# A nanobody against a MerR family transcriptional regulator

The nanobody covers a mostly helical surface of a MerR family transcriptional regulator from Lactobacillaceae, where nonpolar side chains lie among charged ones beside a loop. All structures and effects on binding described here are computed with a model rather than measured.

Target sequence: MNIQQVAAELLISPDTIRRWERLGMIPPIKRDNNGIRNLTKRDLQWLKFAKLLHAMNISSDFQIEYVKLVMLGKYATLARQTFVEEKLAQLQADYQCLVKQIKQIEQLVENEELD

Starting nanobody: DVQLVESGGGLVQPGGSLRLSCAASGFTDNIDTMGWFRQAPGKEREFIGAILLLSGYTFYAVSVKGRFTISRDNSKNTLYLQMNSLRPEDTAVYYCAAGGVNTRTGELEGYWGQGTLVTVSS

In silico complex, binder last:
Amino acid sequence: MNIQQVAAELLISPDTIRRWERLGMIPPIKRDNNGIRNLTKRDLQWLKFAKLLHAMNISSDFQIEYVKLVMLGKYATLARQTFVEEKLAQLQADYQCLVKQIKQIEQLVENEELD
Amino acid sequence: DVQLVESGGGLVQPGGSLRLSCAASGFTDNIDTMGWFRQAPGKEREFIGAILLLSGYTFYAVSVKGRFTISRDNSKNTLYLQMNSLRPEDTAVYYCAAGGVNTRTGELEGYWGQGTLVTVSS
């Protein structure tokens, strides 16, 4: 598949795909003999993952590090699973904190303490 | 040039502790990982653990998890391996390694030190 077809399918710009590859947020995309990106089904899965993390406002640093763990292969099999699990636990804790803060704001509004 | 120099090896009794150091210089932008390997006589080189330089995230082989700890001193560009509860099977030459993936080519780049000997014996 070419970059235009993949961009259209995933509803992201071709420039976004190029930027994510350049930053290391996805593994390198193979080129053909003319130097043109030849995207595979695996590349699409990586782009879907990148899109999901971006929509969740997860730092690009996390995704760059995760790609590195994947490219280390068998040395990092357990580490990449743990890395994701630790990030999920952090996000769950942040969510609970945010829920508490929202409830505090709601209470202040109900009591007319914020004008 | 990338250079890695290990130090701190020696003779230690079972149950003892030892800290290895790896002085690093000449890193390129593609170097994003440092780690430790070991090789006992007549055996293949064994992965011990690594650190991702961007985040400081560490991970270890099952054989050493909980006993060995990797840390780094950014100001001195030095990687450490703290080895606790040492056993005779930990006897090996320990190598510092540095590497990364070239994000444009997908190729692995790797550099090795000359090694430092650790002997765990009564």

Numbering is sequential along each chain, without an antibody scheme. Every edit is in the nanobody, whose binding loops are CDR1, CDR2 and CDR3. Each variant is compared with the parent sequence, the best design up to that point.

## Leu54→Ser

What happens when CDR2 trades a leucine for a small, polar serine?

Result: The variant ranks worse. Neither it nor the starting design can be placed reliably on the target, so contacts cannot explain why.

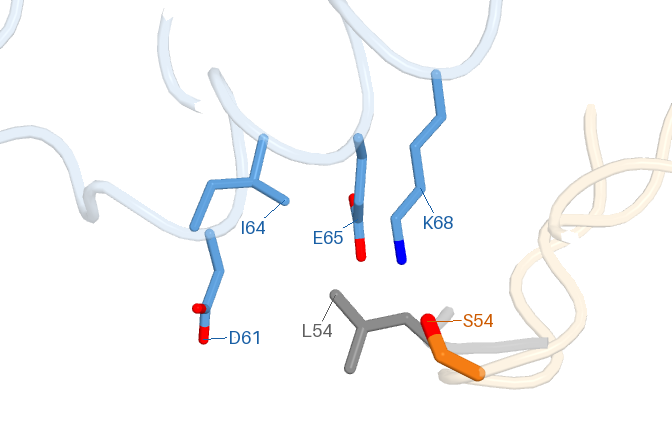
Leu54→Ser, with the old side chain gray, the new one orange, and target Asp61, Glu65 and Lys68 blue. In every panel, a dashed line is a polar contact in that particular model; some don't hold up in repeat predictions, and the text doesn't count them.

## Leu54→Asp + Tyr57→Phe + Thr103→Pro

How does the nanobody fare when CDR2 gains an acid and loses a hydroxyl while CDR3 takes a proline?

Result: It comes out behind in the prediction. Its placement remains uncertain, and no single edit can be blamed.

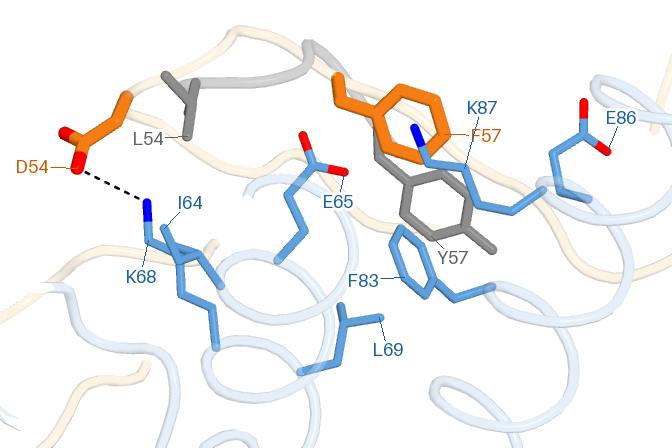
Leu54→Asp and Tyr57→Phe with target Glu65, Lys68 and Phe83.

## Phe59→Leu

What is the effect of exchanging an aromatic ring in CDR2 for a branched side chain?

Result: The edit is computed to be unfavorable. Both residues are nonpolar, so size or shape may matter, though there are no dependable contacts to check.

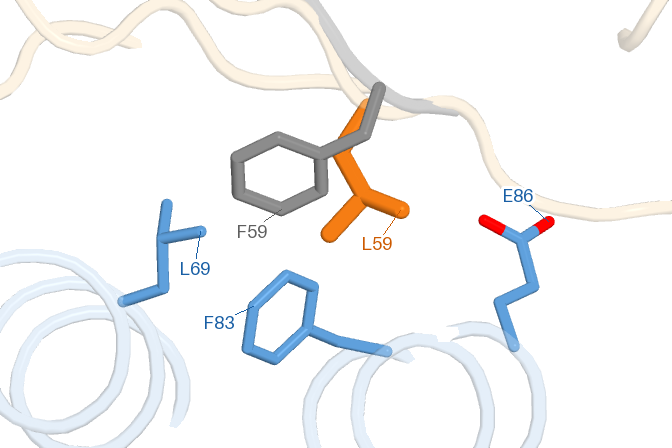
Phe59→Leu with target Leu69, Phe83 and Glu86, the old binder overlaid on the new pose.

## Tyr57→Lys + Val101→Leu + Asn102→Tyr

How does a positive charge in CDR2 combine with two larger CDR3 residues?

Result: This is a poorer predicted binder. The binding geometry is again unresolved, leaving the cause open.

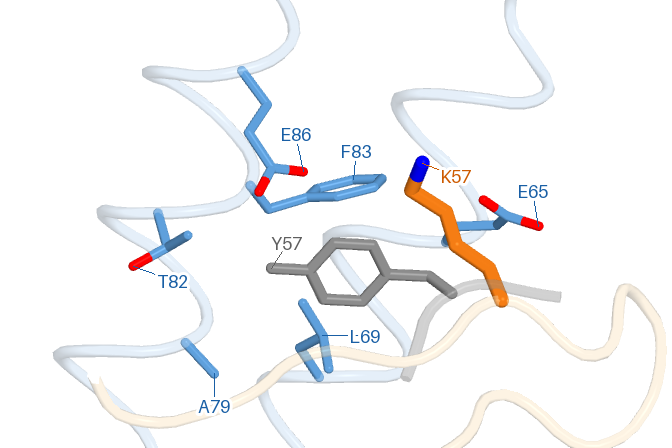
Tyr57→Lys with target Thr82, Phe83 and Glu86.

## Ser55→Arg

What does a long, positive arginine do in place of a CDR2 serine?

Result: It is predicted to diminish binding. Arginine can pair with acidic residues, but no trustworthy arrangement emerges to show what it does here.

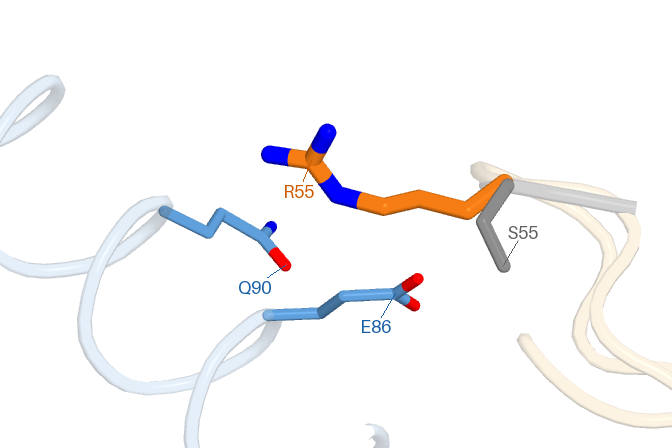
Ser55→Arg with target Glu86 and Gln90, the old binder overlaid on the new pose.

## Leu52→Arg

What if arginine replaces a nonpolar CDR2 residue?

Result: The variant ranks worse, with no reliable structure to explain it. The starting design remains the parent sequence.

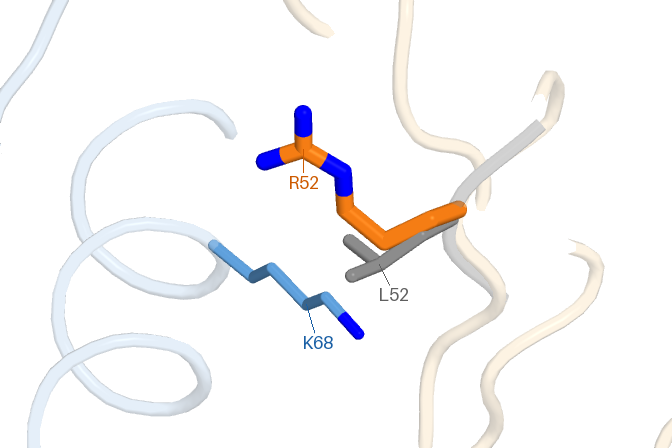
Leu52→Arg with target Lys68, the old binder overlaid on the new pose.

## Thr103→Phe + Gly110→Ile

What follows from giving CDR3 two larger, hydrophobic side chains?

Result: The pair comes out ahead in the prediction, and both edits are carried forward. The nanobody now has a credible placement, with Phe103 against target Pro28 and Ile110 grazing target Tyr75. Aromatic rings sit well against proline, which may help anchor the loop, but neither edit is tested alone.

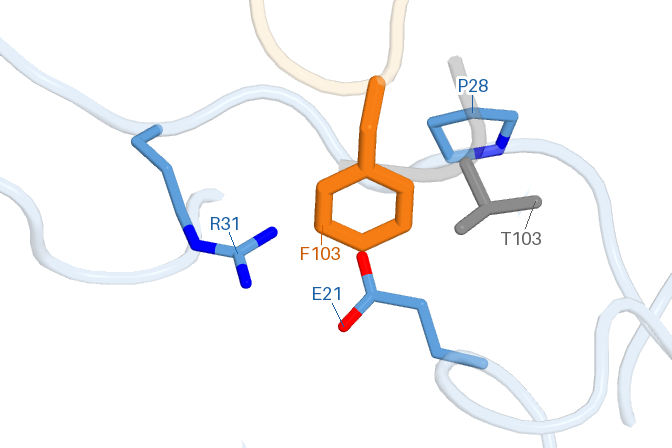
Thr103→Phe with target Glu21, Pro28 and Arg31, the old binder overlaid on the new pose.

## Phe59→Tyr

What does adding a hydroxyl to this CDR2 ring do?

Result: The variant ranks far worse. In the parent sequence, Phe59 nestles among target Leu69, Leu72, Ala76 and Ala79; with tyrosine, the placement becomes uncertain. This nonpolar patch probably offers a hydroxyl neither room nor a hydrogen-bond partner. Leucine's earlier loss suggests that being nonpolar is not sufficient either.

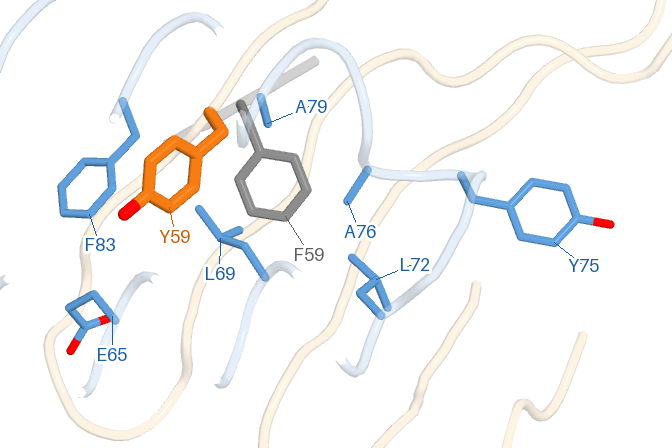
Phe59→Tyr with target Leu69, Leu72, Ala76 and Ala79.

## Leu52→Ile + Tyr57→Thr + Phe59→Ser

How does CDR2 respond to altered branching at one position and small polar residues at two others?

Result: The combination is computed to be strongly unfavorable. Beforehand, Leu52 meets target Glu65 and Leu69, Tyr57 meets target Phe83, and Phe59 covers its nonpolar patch. Afterward there is no dependable fit, plausibly because so much hydrophobic surface is gone.

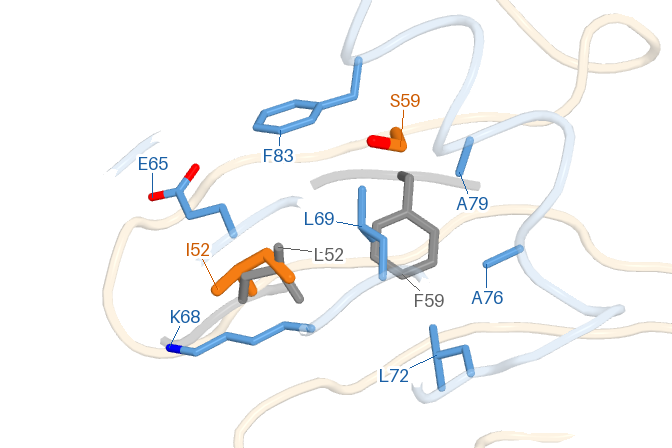
Phe59→Ser and Leu52→Ile with target Glu65, Leu69 and Leu72.

## Asp32→Gln + Leu54→Tyr + Phe103→His

What comes of editing CDR1, CDR2 and CDR3 together?

Result: The variant falls far behind in the prediction. In the parent sequence, Asp32 lies against target Lys68, Leu54 against target Glu65, and Phe103 against target Pro28. The variant cannot be positioned with confidence. Losing a negative charge beside lysine may contribute, but the effects cannot be separated.

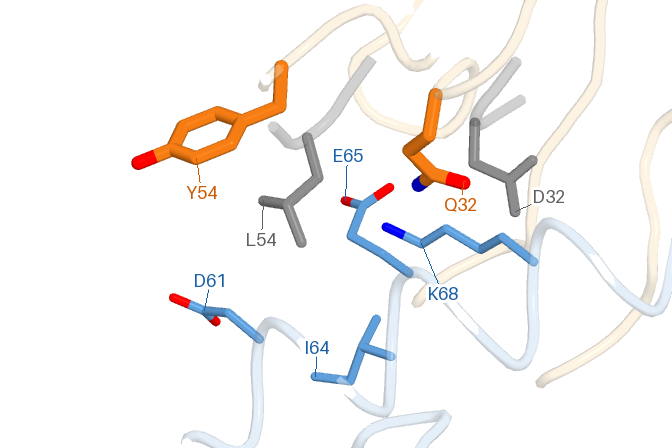
Asp32→Gln and Leu54→Tyr with target Asp61, Glu65 and Lys68.

## Gly99→Met

What happens when a CDR3 glycine gains a flexible, nonpolar side chain?

Result: The edit is predicted to boost binding and joins the parent sequence. Glycine makes no consistent contact, whereas Met99 reaches target Leu72. Nanobody Leu108 also gains contact with target Tyr75. Methionine probably fills empty space over a hydrophobic part of the target.

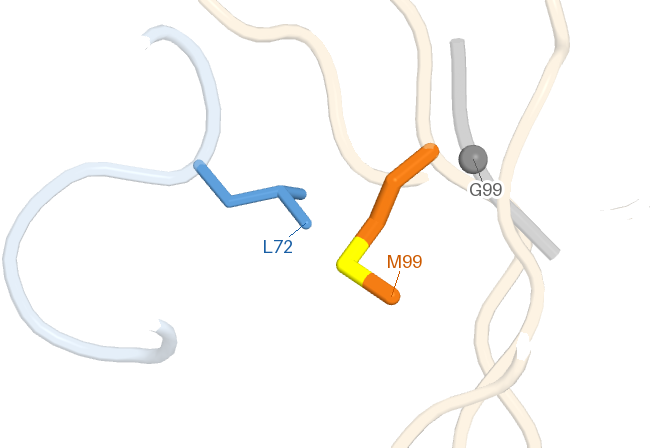
Gly99→Met with target Leu72.

## Leu52→Trp + Phe59→Leu + Leu108→Lys

How do two resized CDR2 side chains fare alongside a new charge in CDR3?

Result: They make a much poorer predicted binder. The parent sequence sets Leu52 and Phe59 against target Leu69 and its neighbors, and Leu108 against target Leu72 and Tyr75. The variant has no reliable placement. Crowding by tryptophan, loss of the phenyl ring or a charge on nonpolar surface could each be responsible.

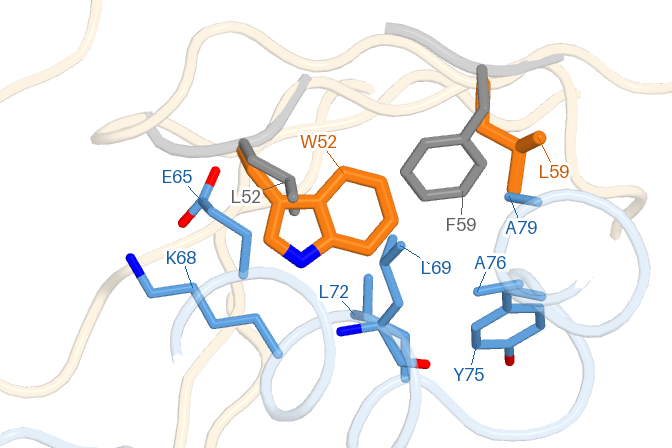
Phe59→Leu and Leu52→Trp with target Glu65, Leu69 and Leu72, the variant overlaid on the earlier design's pose.

## Leu54→Tyr + Met99→Phe + Ile110→Val

What is the effect of new rings in CDR2 and CDR3, together with a shorter CDR3 side chain?

Result: This is a better predicted binder, and all three edits are kept. Leu54 only brushes target Glu65 and Lys68, while Tyr54 rests against target Asp61 and Glu65 and hydrogen-bonds to that aspartate. Phe99 keeps methionine's contact with target Leu72 and adds target Tyr75.

In exchange, nanobody positions 108 and 110 lose their packing against target Tyr75, as does Ser55 against target Glu65. The new hydrogen bond and aromatic contact may outweigh those losses, though no edit is isolated. Tyr54 also appears in an earlier losing combination, which shows how little a group's outcome says about one member.

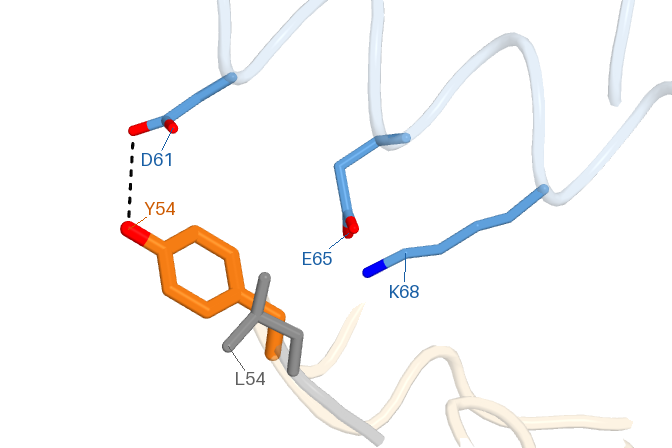
Leu54→Tyr with target Asp61, Glu65 and Lys68.

## Tyr57→Ile

How does isoleucine compare with tyrosine at this CDR2 position?

Result: It ranks far worse. Tyr57 leans on target Phe83, and with isoleucine the model no longer settles on a binding arrangement. A short, branched side chain probably cannot reproduce the contact between aromatic residues.

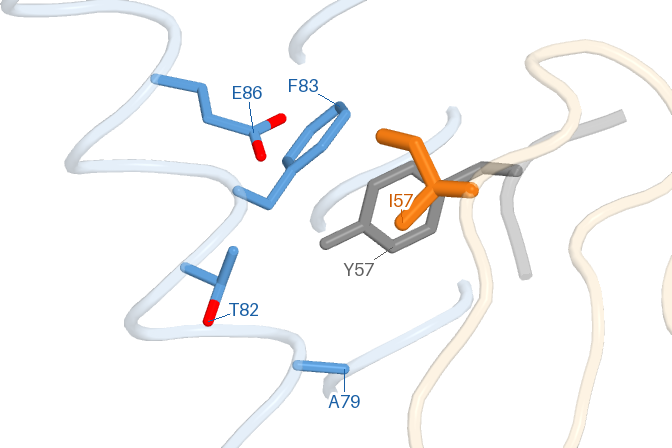
Tyr57→Ile with target Ala79, Thr82, Phe83 and Glu86.

## Tyr57→Thr + Phe99→Leu + Gly106→Leu

What if CDR2 and CDR3 each exchange a ring for a smaller side chain while a CDR3 glycine grows?

Result: The edits are predicted to diminish binding sharply. Before them, Tyr57 contacts target Phe83, Phe99 spans target Leu72 and Tyr75, and Gly106 skims target Pro28 and Met71. The new geometry is uncertain; lost aromatic packing and a crowded loop are both possible causes.

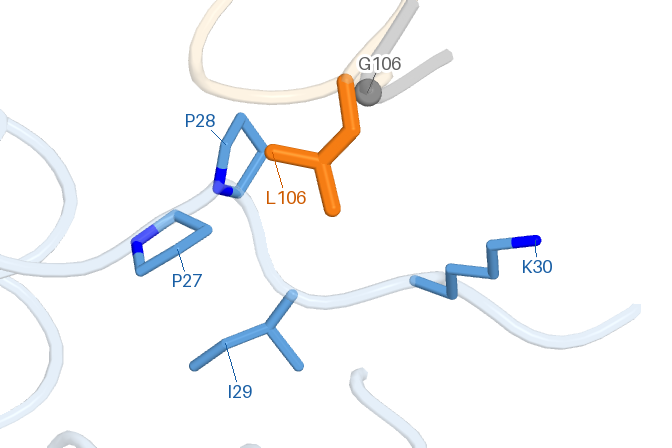
Gly106→Leu with target Pro27, Pro28 and Ile29, the variant overlaid on the earlier design's pose.

## Thr33→Tyr + Phe103→Tyr

What do tyrosines in CDR1 and CDR3 change?

Result: The variant comes out far behind in the prediction. Tyr33 retains threonine's contact with target Leu72, lies against target Lys68 and hydrogen-bonds to its backbone. Tyr103 lightly touches target Pro28, as Phe103 does in the parent sequence, and also target Glu21. However, nanobody Tyr54 loses its hydrogen bond to target Asp61. The added bulk may shift the interface, so that local gains cost a better fit elsewhere.

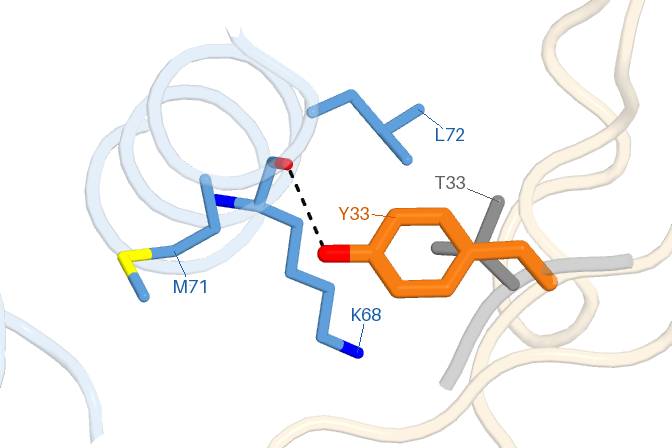
Thr33→Tyr with target Lys68, Met71 and Leu72.

## Leu108→Phe

How does an aromatic ring compare with this CDR3 leucine?

Result: The edit is computed to be highly unfavorable. Leu108 sits against target Leu72, whereas Phe108 makes only glancing contact with target Met71 and Leu72. The flat ring apparently fits this space less well, despite its greater size.

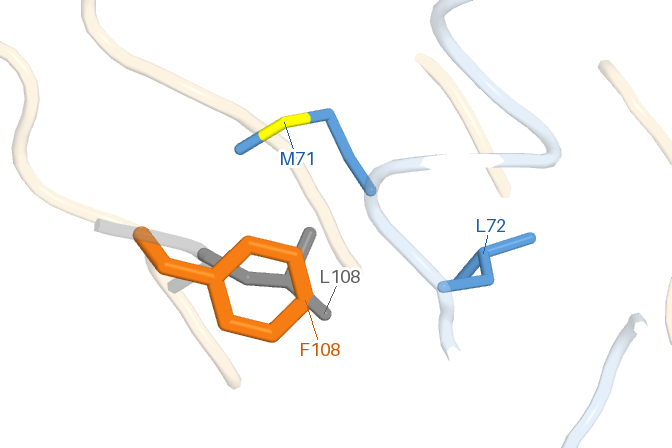
Leu108→Phe with target Met71 and Leu72.

## Tyr57→Asn

What happens when a small amide replaces this CDR2 tyrosine?

Result: The variant is a far poorer predicted binder. Contact with target Phe83 gives way to an uncertain placement. Since polar asparagine and nonpolar isoleucine both lose, tyrosine's ring or reach is likely what counts.

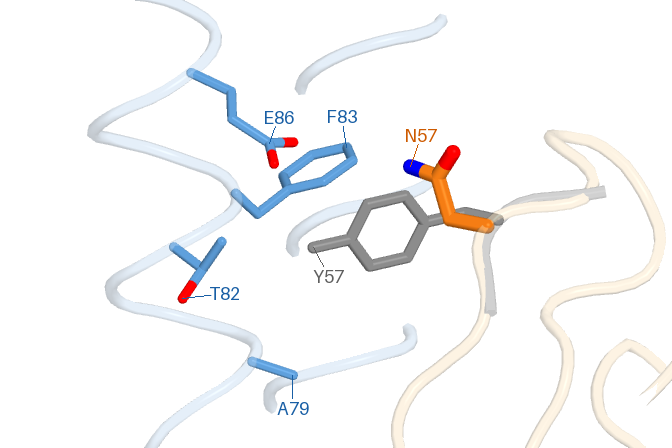
Tyr57→Asn with target Thr82, Phe83 and Glu86, the variant overlaid on the earlier design's pose.

## The best design and what the predictions favor

The best design carries Leu54→Tyr + Gly99→Phe + Thr103→Phe + Gly110→Val. It ranks far better than the start, and its interface is predicted with moderate confidence.

Final nanobody: DVQLVESGGGLVQPGGSLRLSCAASGFTDNIDTMGWFRQAPGKEREFIGAILLYSGYTFYAVSVKGRFTISRDNSKNTLYLQMNSLRPEDTAVYYCAAFGVNFRTGELEVYWGQGTLVTVSS

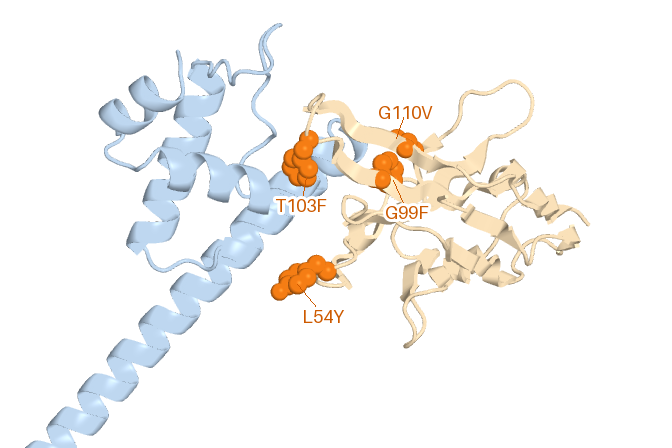
The whole final complex, with the target pale blue, the nanobody pale orange and side chains that differ from the start as orange spheres.

The predictions favor closely fitted hydrophobic cover for the target's helical surface. Phenylalanine at nanobody position 59 covers target Leu69, Leu72, Ala76 and Ala79, and tyrosine at 57 meets target Phe83. A sizeable nonpolar residue at 99, here phenylalanine, joins Thr33 and Leu108 around target Leu72, and framework Phe37 and Phe47 around target Tyr75. Nanobody Val101 covers target Pro28 and Met71.

Polar partners appear to suit the charged part of the site: nanobody Tyr54 hydrogen-bonds to target Asp61, Ser55 hydrogen-bonds to target Glu65 with Leu52 packed alongside, and Asp32 lies against target Lys68. Support for Tyr54, Phe103 and Val110 comes only from combined edits.

The predictions argue against smaller residues at nanobody positions 57 and 59, a hydroxyl on Phe59, phenylalanine at 108 and tyrosines at 33 and 103 together. In the starting design, they also disfavor arginine at 52 or 55 and serine at 54. Added bulk seems useful where it fills open space while preserving the fit nearby.